# Recognizing a mixed polar and nonpolar surface on MraZ

A surface that mixes nonpolar side chains with charges poses a double problem: a binder must shield the former from water while supplying partners for any polar groups it covers. The site considered here, on the transcriptional regulator MraZ from Alphaproteobacteria, spreads leucines, aromatic rings, amides and charged groups across helices, strands and loops. The binder is a helical miniprotein of 92 residues.

Target sequence: MNLFLSKFKNKIDVKGRVSIPVSFRNILLKDISQRMFCYPSLDAQAIDAGGQSLSKEIYALMDNLDPYSDERDYLSTALFGLSEELKIDNDGRVILSDALIDHAQIKDEVTFVGLGEKFQIWEPLKFESYLQQAQKKVKEQRLLLSKKNRGI

Starting binder sequence: NHHYSPEDIKEINKLLKELIKIMKEVAKEIDDPFSKEFAELIAKLAKKKSKEPKLIAYYAFIALRFLIRNGFEKEAEKAAKILGKLFKILAK

Computed backbone of the complex, before any changes:
């Protein structure tokens, strides 16, 4: 199993063109589509990206709804309507759409973050802020648990 | 576009404005800067994309998901009703 690992930072040009890290591109080119499947992250100011299998996450979200409802059909159409299969050019680059850039609030650089079976694309300062908040939240949880245990 | 009467368009805009208001109010209650910024972004993008039915549905869904995951149960109930009414119109 090939996994998206590590963190990489690259520049993005005014047209939205950015190089995919070599290790991520190698995984994507082994995929049957040979494209980068991506969509605006549902939970963060980031882009979810990966191979064809990432489209299965969209279907899995829809499995919790009435499978024959008009709501499920419309939501599926809307989610796939904002999903993109981006062609990887001969230089290993993709062009991010304005919708993806707007959602992720990308400026002139991106951070690629491997998450195993998928990766994410972030604005670098947003990603660092996210990490700092996550680390701060873990420390606060440890402090709350320590106080609770002492009060037992 | 062929299916949306002037009354439907007016109702869509009213429902979307209410959803945006919910997200802006919720953002004021959030202490975590990352989550606060995401709530504000959802409201901003829902307003910006208000002329595109698929984008309305997408950001309305993200709004509901955000409210549920962040424990805003009363706001989530309101958003779910708004989303149901929106989908009934948009699915025509």
């Amino acid at each position: 199993m090939n996994l998206f690992l590590s963190k990489f930072k690259n520049k993005i040009d005014v047209k939205g063109r950015v190089s995919i890290p070599v290790s991520f591109r190698n995984i994507l080119l082994k995929d049957i589509s040979q494209r980068m499947f991506c969509y605006p992250s549902l939970d963060a100011q980031a882009i979810d990206a990966g191979g064809q299998s990432l489209s299965k996450e969209i279907y899995a979200l829809m499995d919790n709804l009435d499978p024959y409802s008009d709501e499920r059909d419309y939501l599926s159409t809307a989610l796939f309507g904002l999903s993109e299969e981006l062609k990887i050019d001969n230089d290993g680059r993709v062009i991010l759409s304005d919708a993806l850039i707007d959602h992720a609030q990308i400026k002139d650089e991106v951070t690629f973050v491997g998450l195993g079976e998928k990766f994410q694309i972030w604005e670098p300062l947003k990603f660092e802020s996210y990490l700092q908040q996550a680390q701060k939240k873990v420390k606060e949880q440890r402090l709350l648990l320590s106080k609770k245990n002492r009060g037992i | 576009n062929h299916h949306y009467s002037p009354e439907d368009i007016k109702e869509i805009n009213k429902l979307l404005k209410e959803l945006i208001k919910i997200m802006k109010e919720v953002a004021k209650e959030i202490d975590d800067p990352f989550s606060k910024e995401f709530a504000e972004l959802i409201a901003k993008l829902a307003k910006k994309k208000s002329k595109e039915p698929k984008l309305i549905a997408y950001y309305a869904f993200i709004a509901l998901r955000f409210l549920i995951r962040n424990g805003f149960e009363k706001e989530a109930e309101k958003a779910a009703k708004i989303l149901g009414k929106l989908f009934k119109i948009l699915a025509k």

Nothing here has been assayed; all structures and effects on binding are a model's predictions.

Binder helix 2 runs past the target loop from Leu42 to Gln45 and reaches target Asp102, His103 and Lys126. Helix 3 meets the same loop along with target Leu75, Leu79 and Leu82, while helix 4 lies against target Tyr74. Each round is compared with the parent sequence, the best design up to that point.

## Round 1: L55H

Binder Leu55, in helix 3, rests against target Leu82. L55H improves predicted binding and enters the parent sequence. Histidine touches the same leucine, so the contacts do not explain the gain.

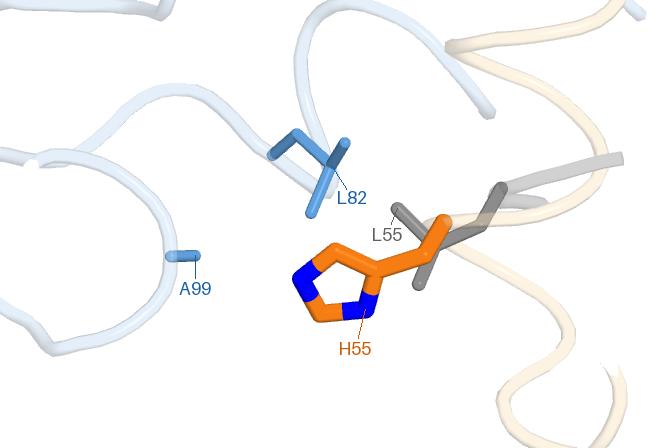
L55H near target Leu82 and Ala99, with the old side chain gray, the new one orange and target residues blue. Only one of the repeated predictions is pictured each time, with dashes for its possible hydrogen bonds; the discussion ignores those that don't recur across predictions.

## Round 2: F34T/F38L

In helix 2, binder Phe34 contacts target Ala44, Gln45, Trp122 and Tyr130, while binder Phe38 covers target Leu42 through Gln45 and His103. The predicted outcome of F34T/F38L is a large loss of binding, and the parent sequence stands. The variant cannot be placed reliably on the target. Removing both rings probably sacrifices much buried surface, although this round cannot apportion the loss.

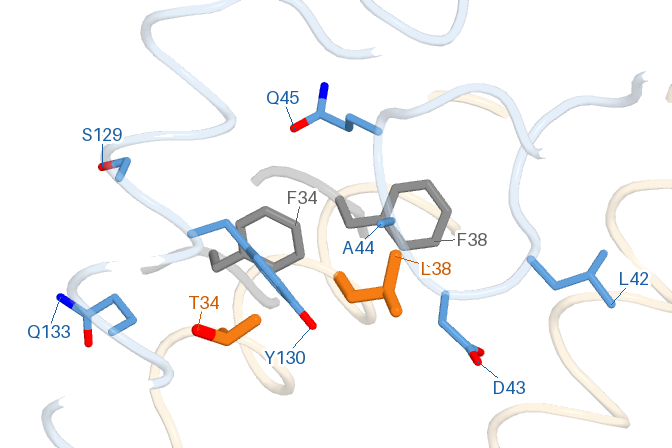
F34T/F38L beside target Leu42 through Gln45, Tyr130 and Gln133.

## Round 3: F38L

Here binder Phe38, which lies over the target loop and His103, is replaced alone. In the F38L variant, the modelled interaction is greatly weakened, and the replacement is dropped. Again no dependable complex emerges, even with binder Phe34 intact. Since leucine is also nonpolar, the loop appears to need the breadth or flatness of the ring.

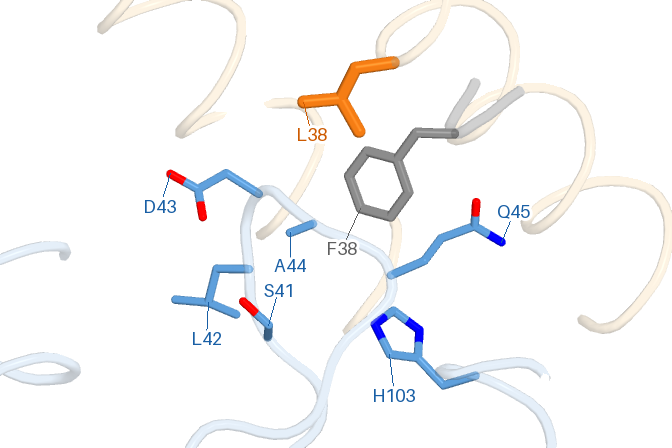
F38L with target Ser41 through Gln45 and His103.

## Round 4: K54L

Binder Lys54, in helix 3, touches target Gly81 and Leu82. Relative to the parent sequence, K54L is predicted to favor complex formation strongly, and it is carried forward.

Leucine settles against target Tyr74, Thr77, Ala78 and Leu82. Binder Ala57 and Leu90 also gain contact with target Tyr74, although binder Lys49 loses its salt bridge to target Asp102. The likely benefit is that leucine covers this largely nonpolar helix face without the cost of drawing a charge out of water.

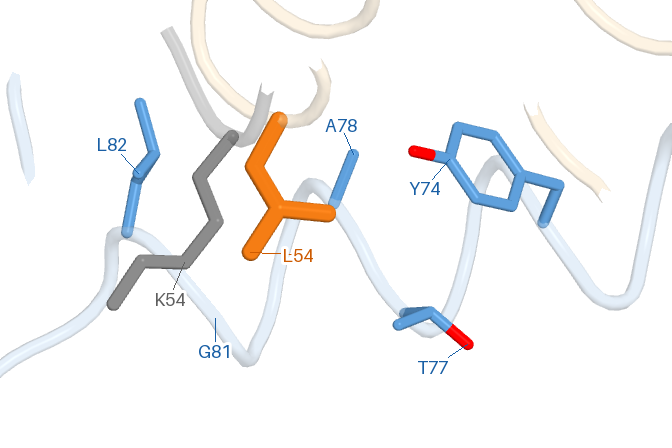
K54L against target Tyr74, Thr77, Ala78, Gly81 and Leu82.

## Round 5: E37Q

Binder Glu37, in helix 2, forms a salt bridge with target Lys126. E37Q sharply weakens predicted binding and is set aside. The model finds no convincing bound arrangement. Glutamine has nearly the shape of glutamate but is neutral, which points to the negative charge as the important feature.

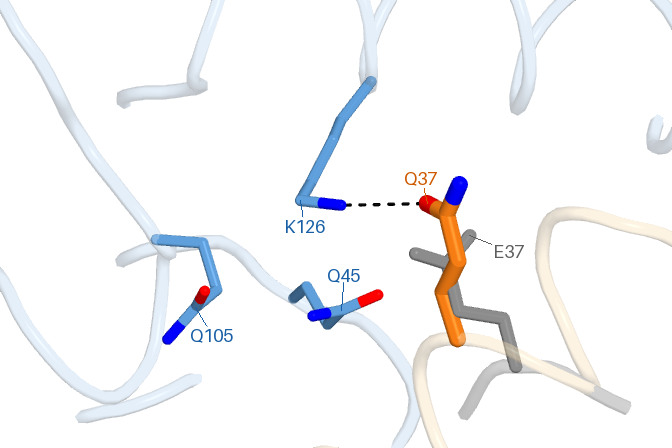
E37Q near target Gln45, Gln105 and Lys126.

## Round 6: I62F/F87V

Binder Ile62, in helix 3, touches target Leu42, and binder Phe87, in helix 4, lies against target Glu71, Tyr74 and Leu75. The computed outcome of I62F/F87V is a large loss of binding, so neither is kept. The bound geometry becomes uncertain. A ring at position 62 may crowd the target loop, valine at 87 may leave a gap, or both may occur.

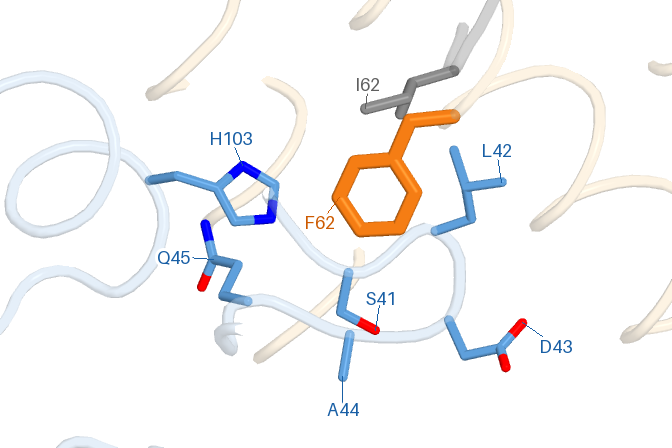
I62F with target Ser41 through Gln45 and His103.

## Round 7: L54F/L90Y

Binder Leu54 contacts target Tyr74, Thr77, Ala78 and Leu82, and binder Leu90 meets that tyrosine from helix 4. In the L54F/L90Y variant, the predicted interaction is weakened, and both leucines stay. Each new ring reaches target Tyr74, and binder Phe54 retains target Thr77 and Ala78 but misses Leu82. Bulkier groups may fit this face less closely, though either replacement could be responsible.

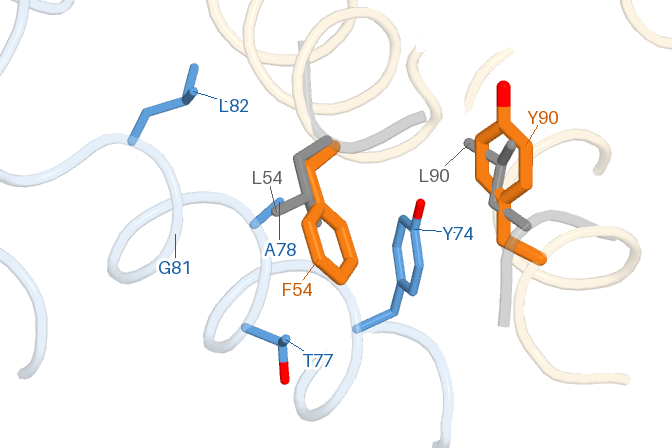
L54F/L90Y beside target Tyr74, Thr77, Ala78 and Leu82.

## Round 8: F61I

Binder Phe61, in helix 3, leans on target Leu75. In the model, F61I seems to leave complex formation essentially unaffected, and the parent sequence keeps phenylalanine. Isoleucine still reaches target Leu75, while binder Phe34, Phe38 and His55 lose contact with target Ala44, Leu42 and Leu82, respectively. A sizable aliphatic group apparently serves about as well as a ring here.

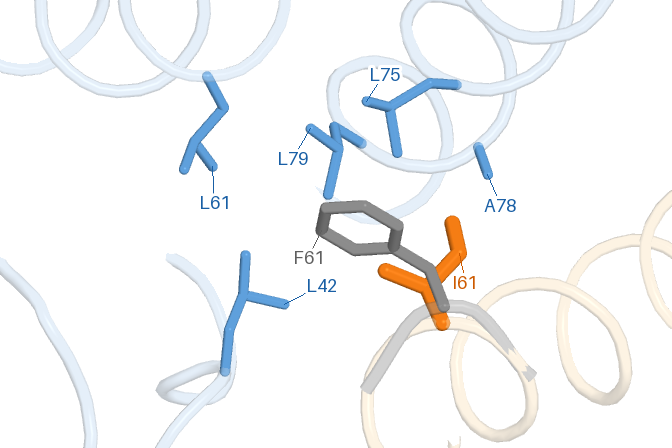
F61I among target Leu42, Leu61, Leu75, Ala78 and Leu79.

## Round 9: P53I

Binder Pro53, early in helix 3, only grazes target Tyr74. P53I weakens predicted binding and is not retained. Isoleucine finds no lasting partner, binder Ala57 and Leu90 part from target Tyr74, and binder Phe38 parts from target Leu42. Proline restricts the backbone and often suits a helix's first turn, so it may help by positioning other residues.

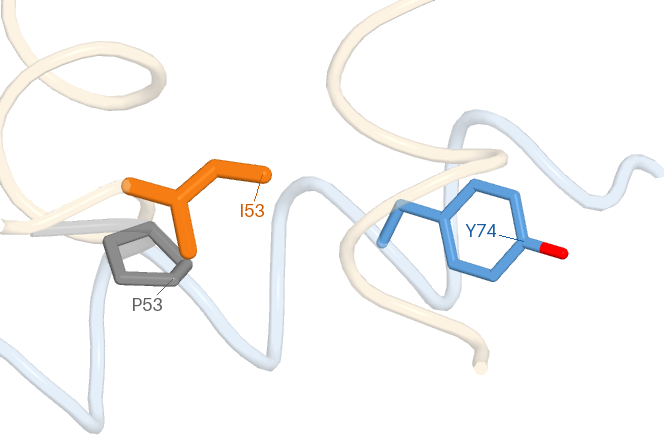
P53I near target Tyr74.

## Round 10: D32T

Binder Asp32, in the loop before helix 2, touches target Gln133. The expected outcome of D32T is a large loss of binding, and aspartate stays. No well-defined complex is obtained. The original contact hardly explains so large an effect; aspartate may also stabilize the start of the helix, a common role for this residue.

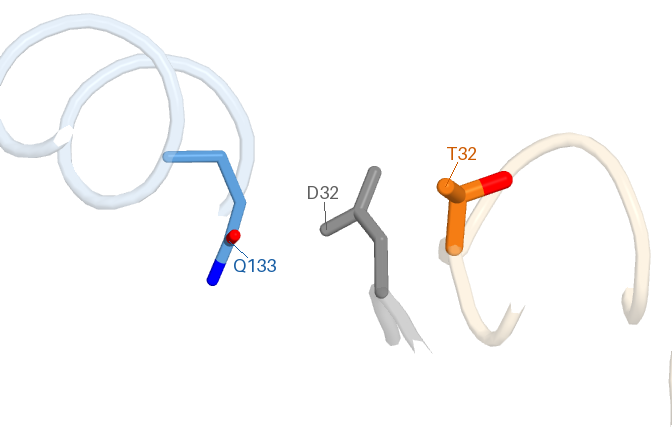
D32T near target Gln133, with the variant superimposed on the parent's pose.

## Round 11: F87R

Binder Phe87 sets its ring against target Glu71, Tyr74 and Leu75. In the F87R variant, the computed interaction is weakened, leaving the parent sequence unchanged.

Arginine forms salt bridges with target Asp70 and Asp73 and still touches Tyr74. Binder Tyr58 and Leu83 gain contacts, but binder Leu54 loses target Thr77 and Ala78, and binder Leu90 loses target Tyr74. The new ion pairs, which compete with water, probably fail to repay the disturbed nonpolar packing.

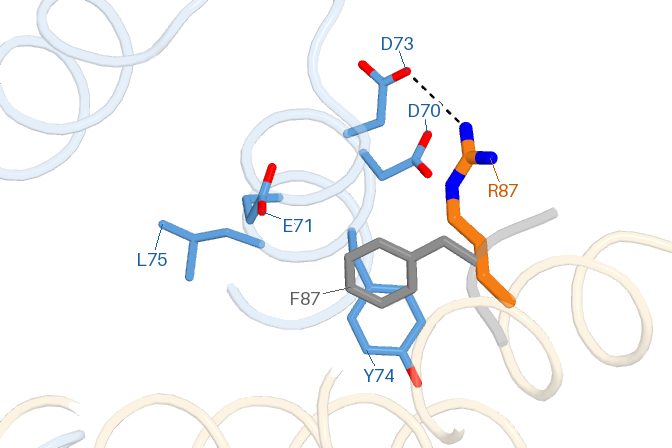
F87R with target Asp70, Glu71, Asp73, Tyr74 and Leu75.

## Round 12: R69N/F87H

Binder Arg69, in helix 3, pairs with the charge of target Asp43, while binder Phe87 covers target Glu71, Tyr74 and Leu75. Relative to the parent sequence, R69N/F87H is predicted to disfavor complex formation strongly, and it is discarded.

Asparagine scarcely reaches target Asp43, and histidine lies against target Asp73 and Tyr74, away from Leu75. Other contacts shift too, with binder Leu90 again leaving target Tyr74. Losing a salt bridge plausibly compounds poorer packing, but the effects are not separated.

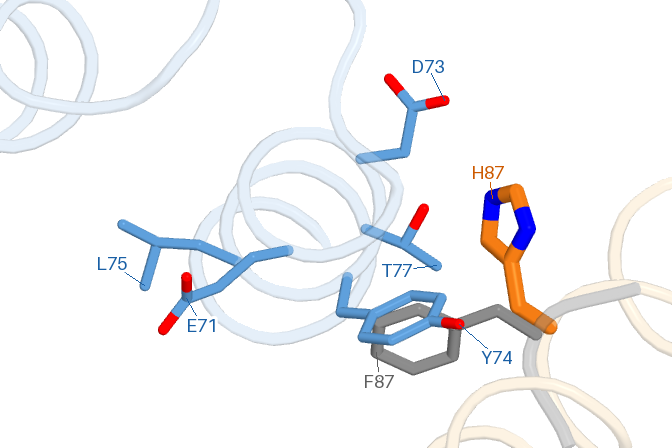
F87H beside target Glu71, Asp73, Tyr74 and Leu75.

## Round 13: K48T/F61V

Binder Lys48, in helix 2, makes a salt bridge to target Asp102, and binder Phe61 touches target Leu75. K48T/F61V weakens modelled binding and is not adopted. Threonine makes no persistent contact; valine retains target Leu75, but binder Ala57 loses target Tyr74. The tolerance of isoleucine at 61 casts suspicion on the missing salt bridge, although valine is smaller still and may contribute.

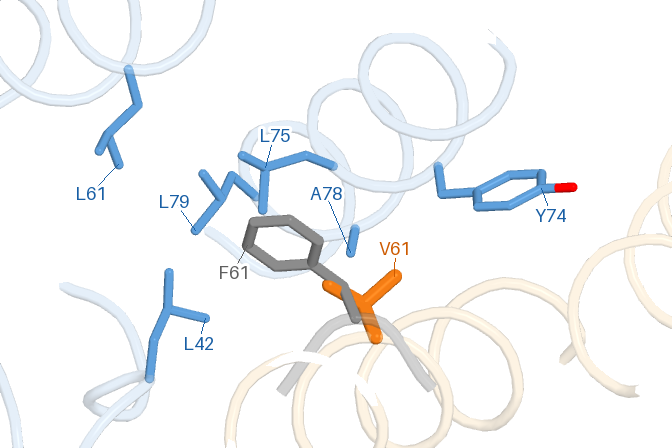
F61V among target Leu42, Leu61, Tyr74, Leu75 and Leu79.

## Round 14: E37D/K49Y

On helix 2, binder Glu37 pairs with target Lys126, while binder Lys49 now only brushes target Asp102. The predicted outcome of E37D/K49Y is a gain in binding, and both replacements join the parent sequence.

Aspartate preserves the salt bridge and adds a hydrogen bond to target Gln45, while tyrosine donates one to target Asp102. Target Gln133 also gains a contact with binder Phe34 and a hydrogen bond with binder Ser35. Better-matched polar groups along the helix probably account for the gain, which cannot be assigned to either replacement alone.

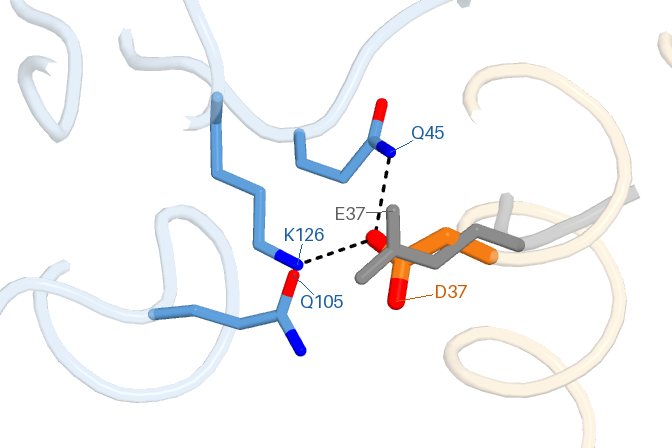
E37D near target Gln45, Gln105 and Lys126.

## Round 15: Y58E/R69H

Binder Tyr58, in helix 3, hydrogen-bonds to the backbone of target Pro40 and nestles among that proline, Leu42, Leu79 and Leu82. Binder Arg69 pairs with target Asp43. In the Y58E/R69H variant, the predicted interaction is severely weakened, and the parent sequence stands. The model gives no trustworthy placement. Glutamate would bring a charge into nonpolar surroundings, and the shorter, mostly neutral histidine is unlikely to sustain the salt bridge.

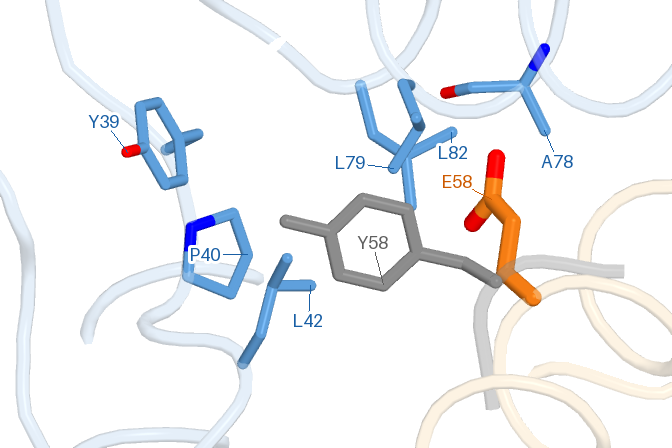
Y58E among target Pro40, Leu42, Leu79 and Leu82, with the variant superimposed on the parent's pose.

## Round 16: D32V/P53L

Binder Asp32 now hydrogen-bonds to target Gln133, and binder Pro53 lightly touches target Tyr74. Relative to the parent sequence, D32V/P53L is expected to disfavor complex formation strongly, and neither is kept.

Valine hardly meets target Gln133, and leucine has no stable contact. Binder Phe34 loses target Gln45 and Ser129, although binder Asp37 gains a backbone hydrogen bond with that glutamine. As in the single replacements at these positions, altered helix starts may be the cause.

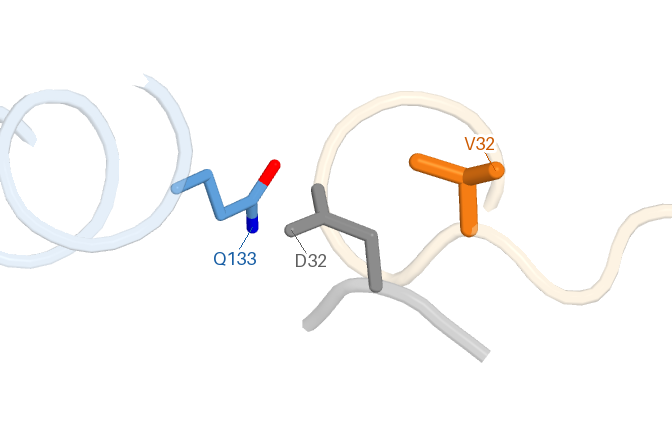
D32V near target Gln133.

## Round 17: D37Q/L45H

Binder Asp37 engages target Gln45 and Lys126, and binder Leu45, farther along helix 2, rests on target Asp102 and His103. D37Q/L45H greatly weakens predicted binding and is rejected. No reliable bound structure results. Removal of the charge may suffice, as it appears to with E37Q, so the effect of histidine at 45 remains unknown.

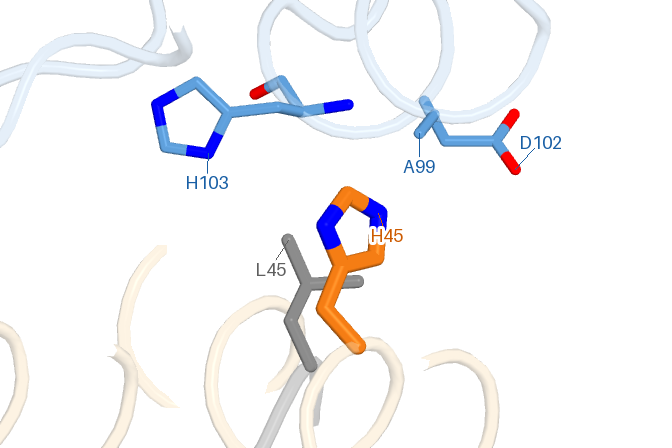
L45H beside target Ala99, Asp102 and His103.

## Round 18: F34Y

Binder Phe34 contacts target Ala44, Gln45, Trp122, Ser129, Tyr130 and Gln133, and makes a backbone hydrogen bond with Gln45. The computed outcome of F34Y is no real change in binding, so phenylalanine remains. Tyrosine keeps most of this packing and hydrogen-bonds to the backbone of target Gln45. Binder Asp32 and Ser35 lose their hydrogen bonds to target Gln133, and binder Phe38 loses target Leu42. The shared ring likely does most of the work.

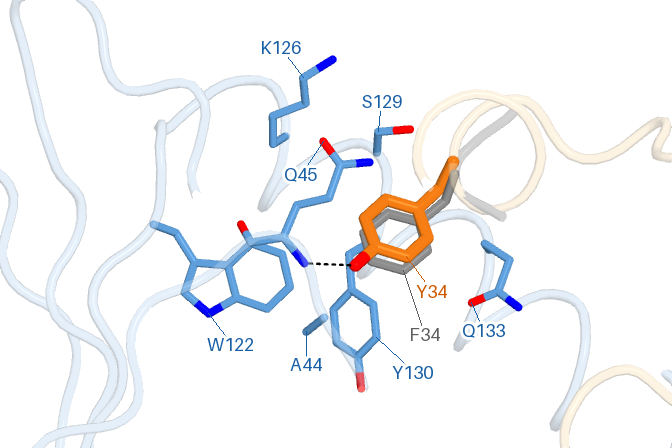
F34Y among target Gln45, Trp122, Ser129, Tyr130 and Gln133.

## The design carrying E37D/K49Y/K54L/L55H

The best design of the series is the variant from round 14, whose predicted binding is far better than that of the starting sequence and whose interface is modelled with confidence.

Final binder sequence: NHHYSPEDIKEINKLLKELIKIMKEVAKEIDDPFSKDFAELIAKLAKKYSKEPLHIAYYAFIALRFLIRNGFEKEAEKAAKILGKLFKILAK

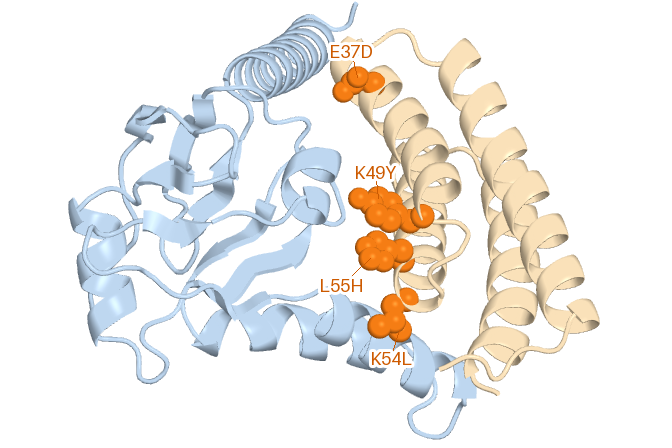
The whole final complex, with the target pale blue, the binder pale orange and side chains that differ from the start as orange spheres.

## What MraZ asks of a binder

The predictions favor aromatic packing around the target segment from Pro40 to Gln45. Binder position 38 prefers phenylalanine strongly to leucine, and position 34 accepts phenylalanine or tyrosine. Binder Tyr58 and Ile62 complete this center, although each is varied only alongside another replacement. Against the target helix from Tyr74 to Leu82, the favored binder residues are largely nonpolar: leucine at 54, phenylalanine or isoleucine at 61, and phenylalanine at 87. Histidine is preferred to leucine at 55, for reasons the contacts leave open.

Around this packing, the model favors complementary polar groups, most clearly an acid at binder position 37 facing target Lys126. Paired replacements also support, less directly, binder Arg69 opposite target Asp43 and binder Lys48 and Tyr49 opposite target Asp102. Binder Asp32 and Pro53 are worth preserving despite their modest contacts.

The changes to avoid, by these predictions, are shrinking the side chain at 38, neutralizing 37, putting branched residues at 32 or 53, and placing a positive charge at 54 or 87, even where it offers new salt bridges.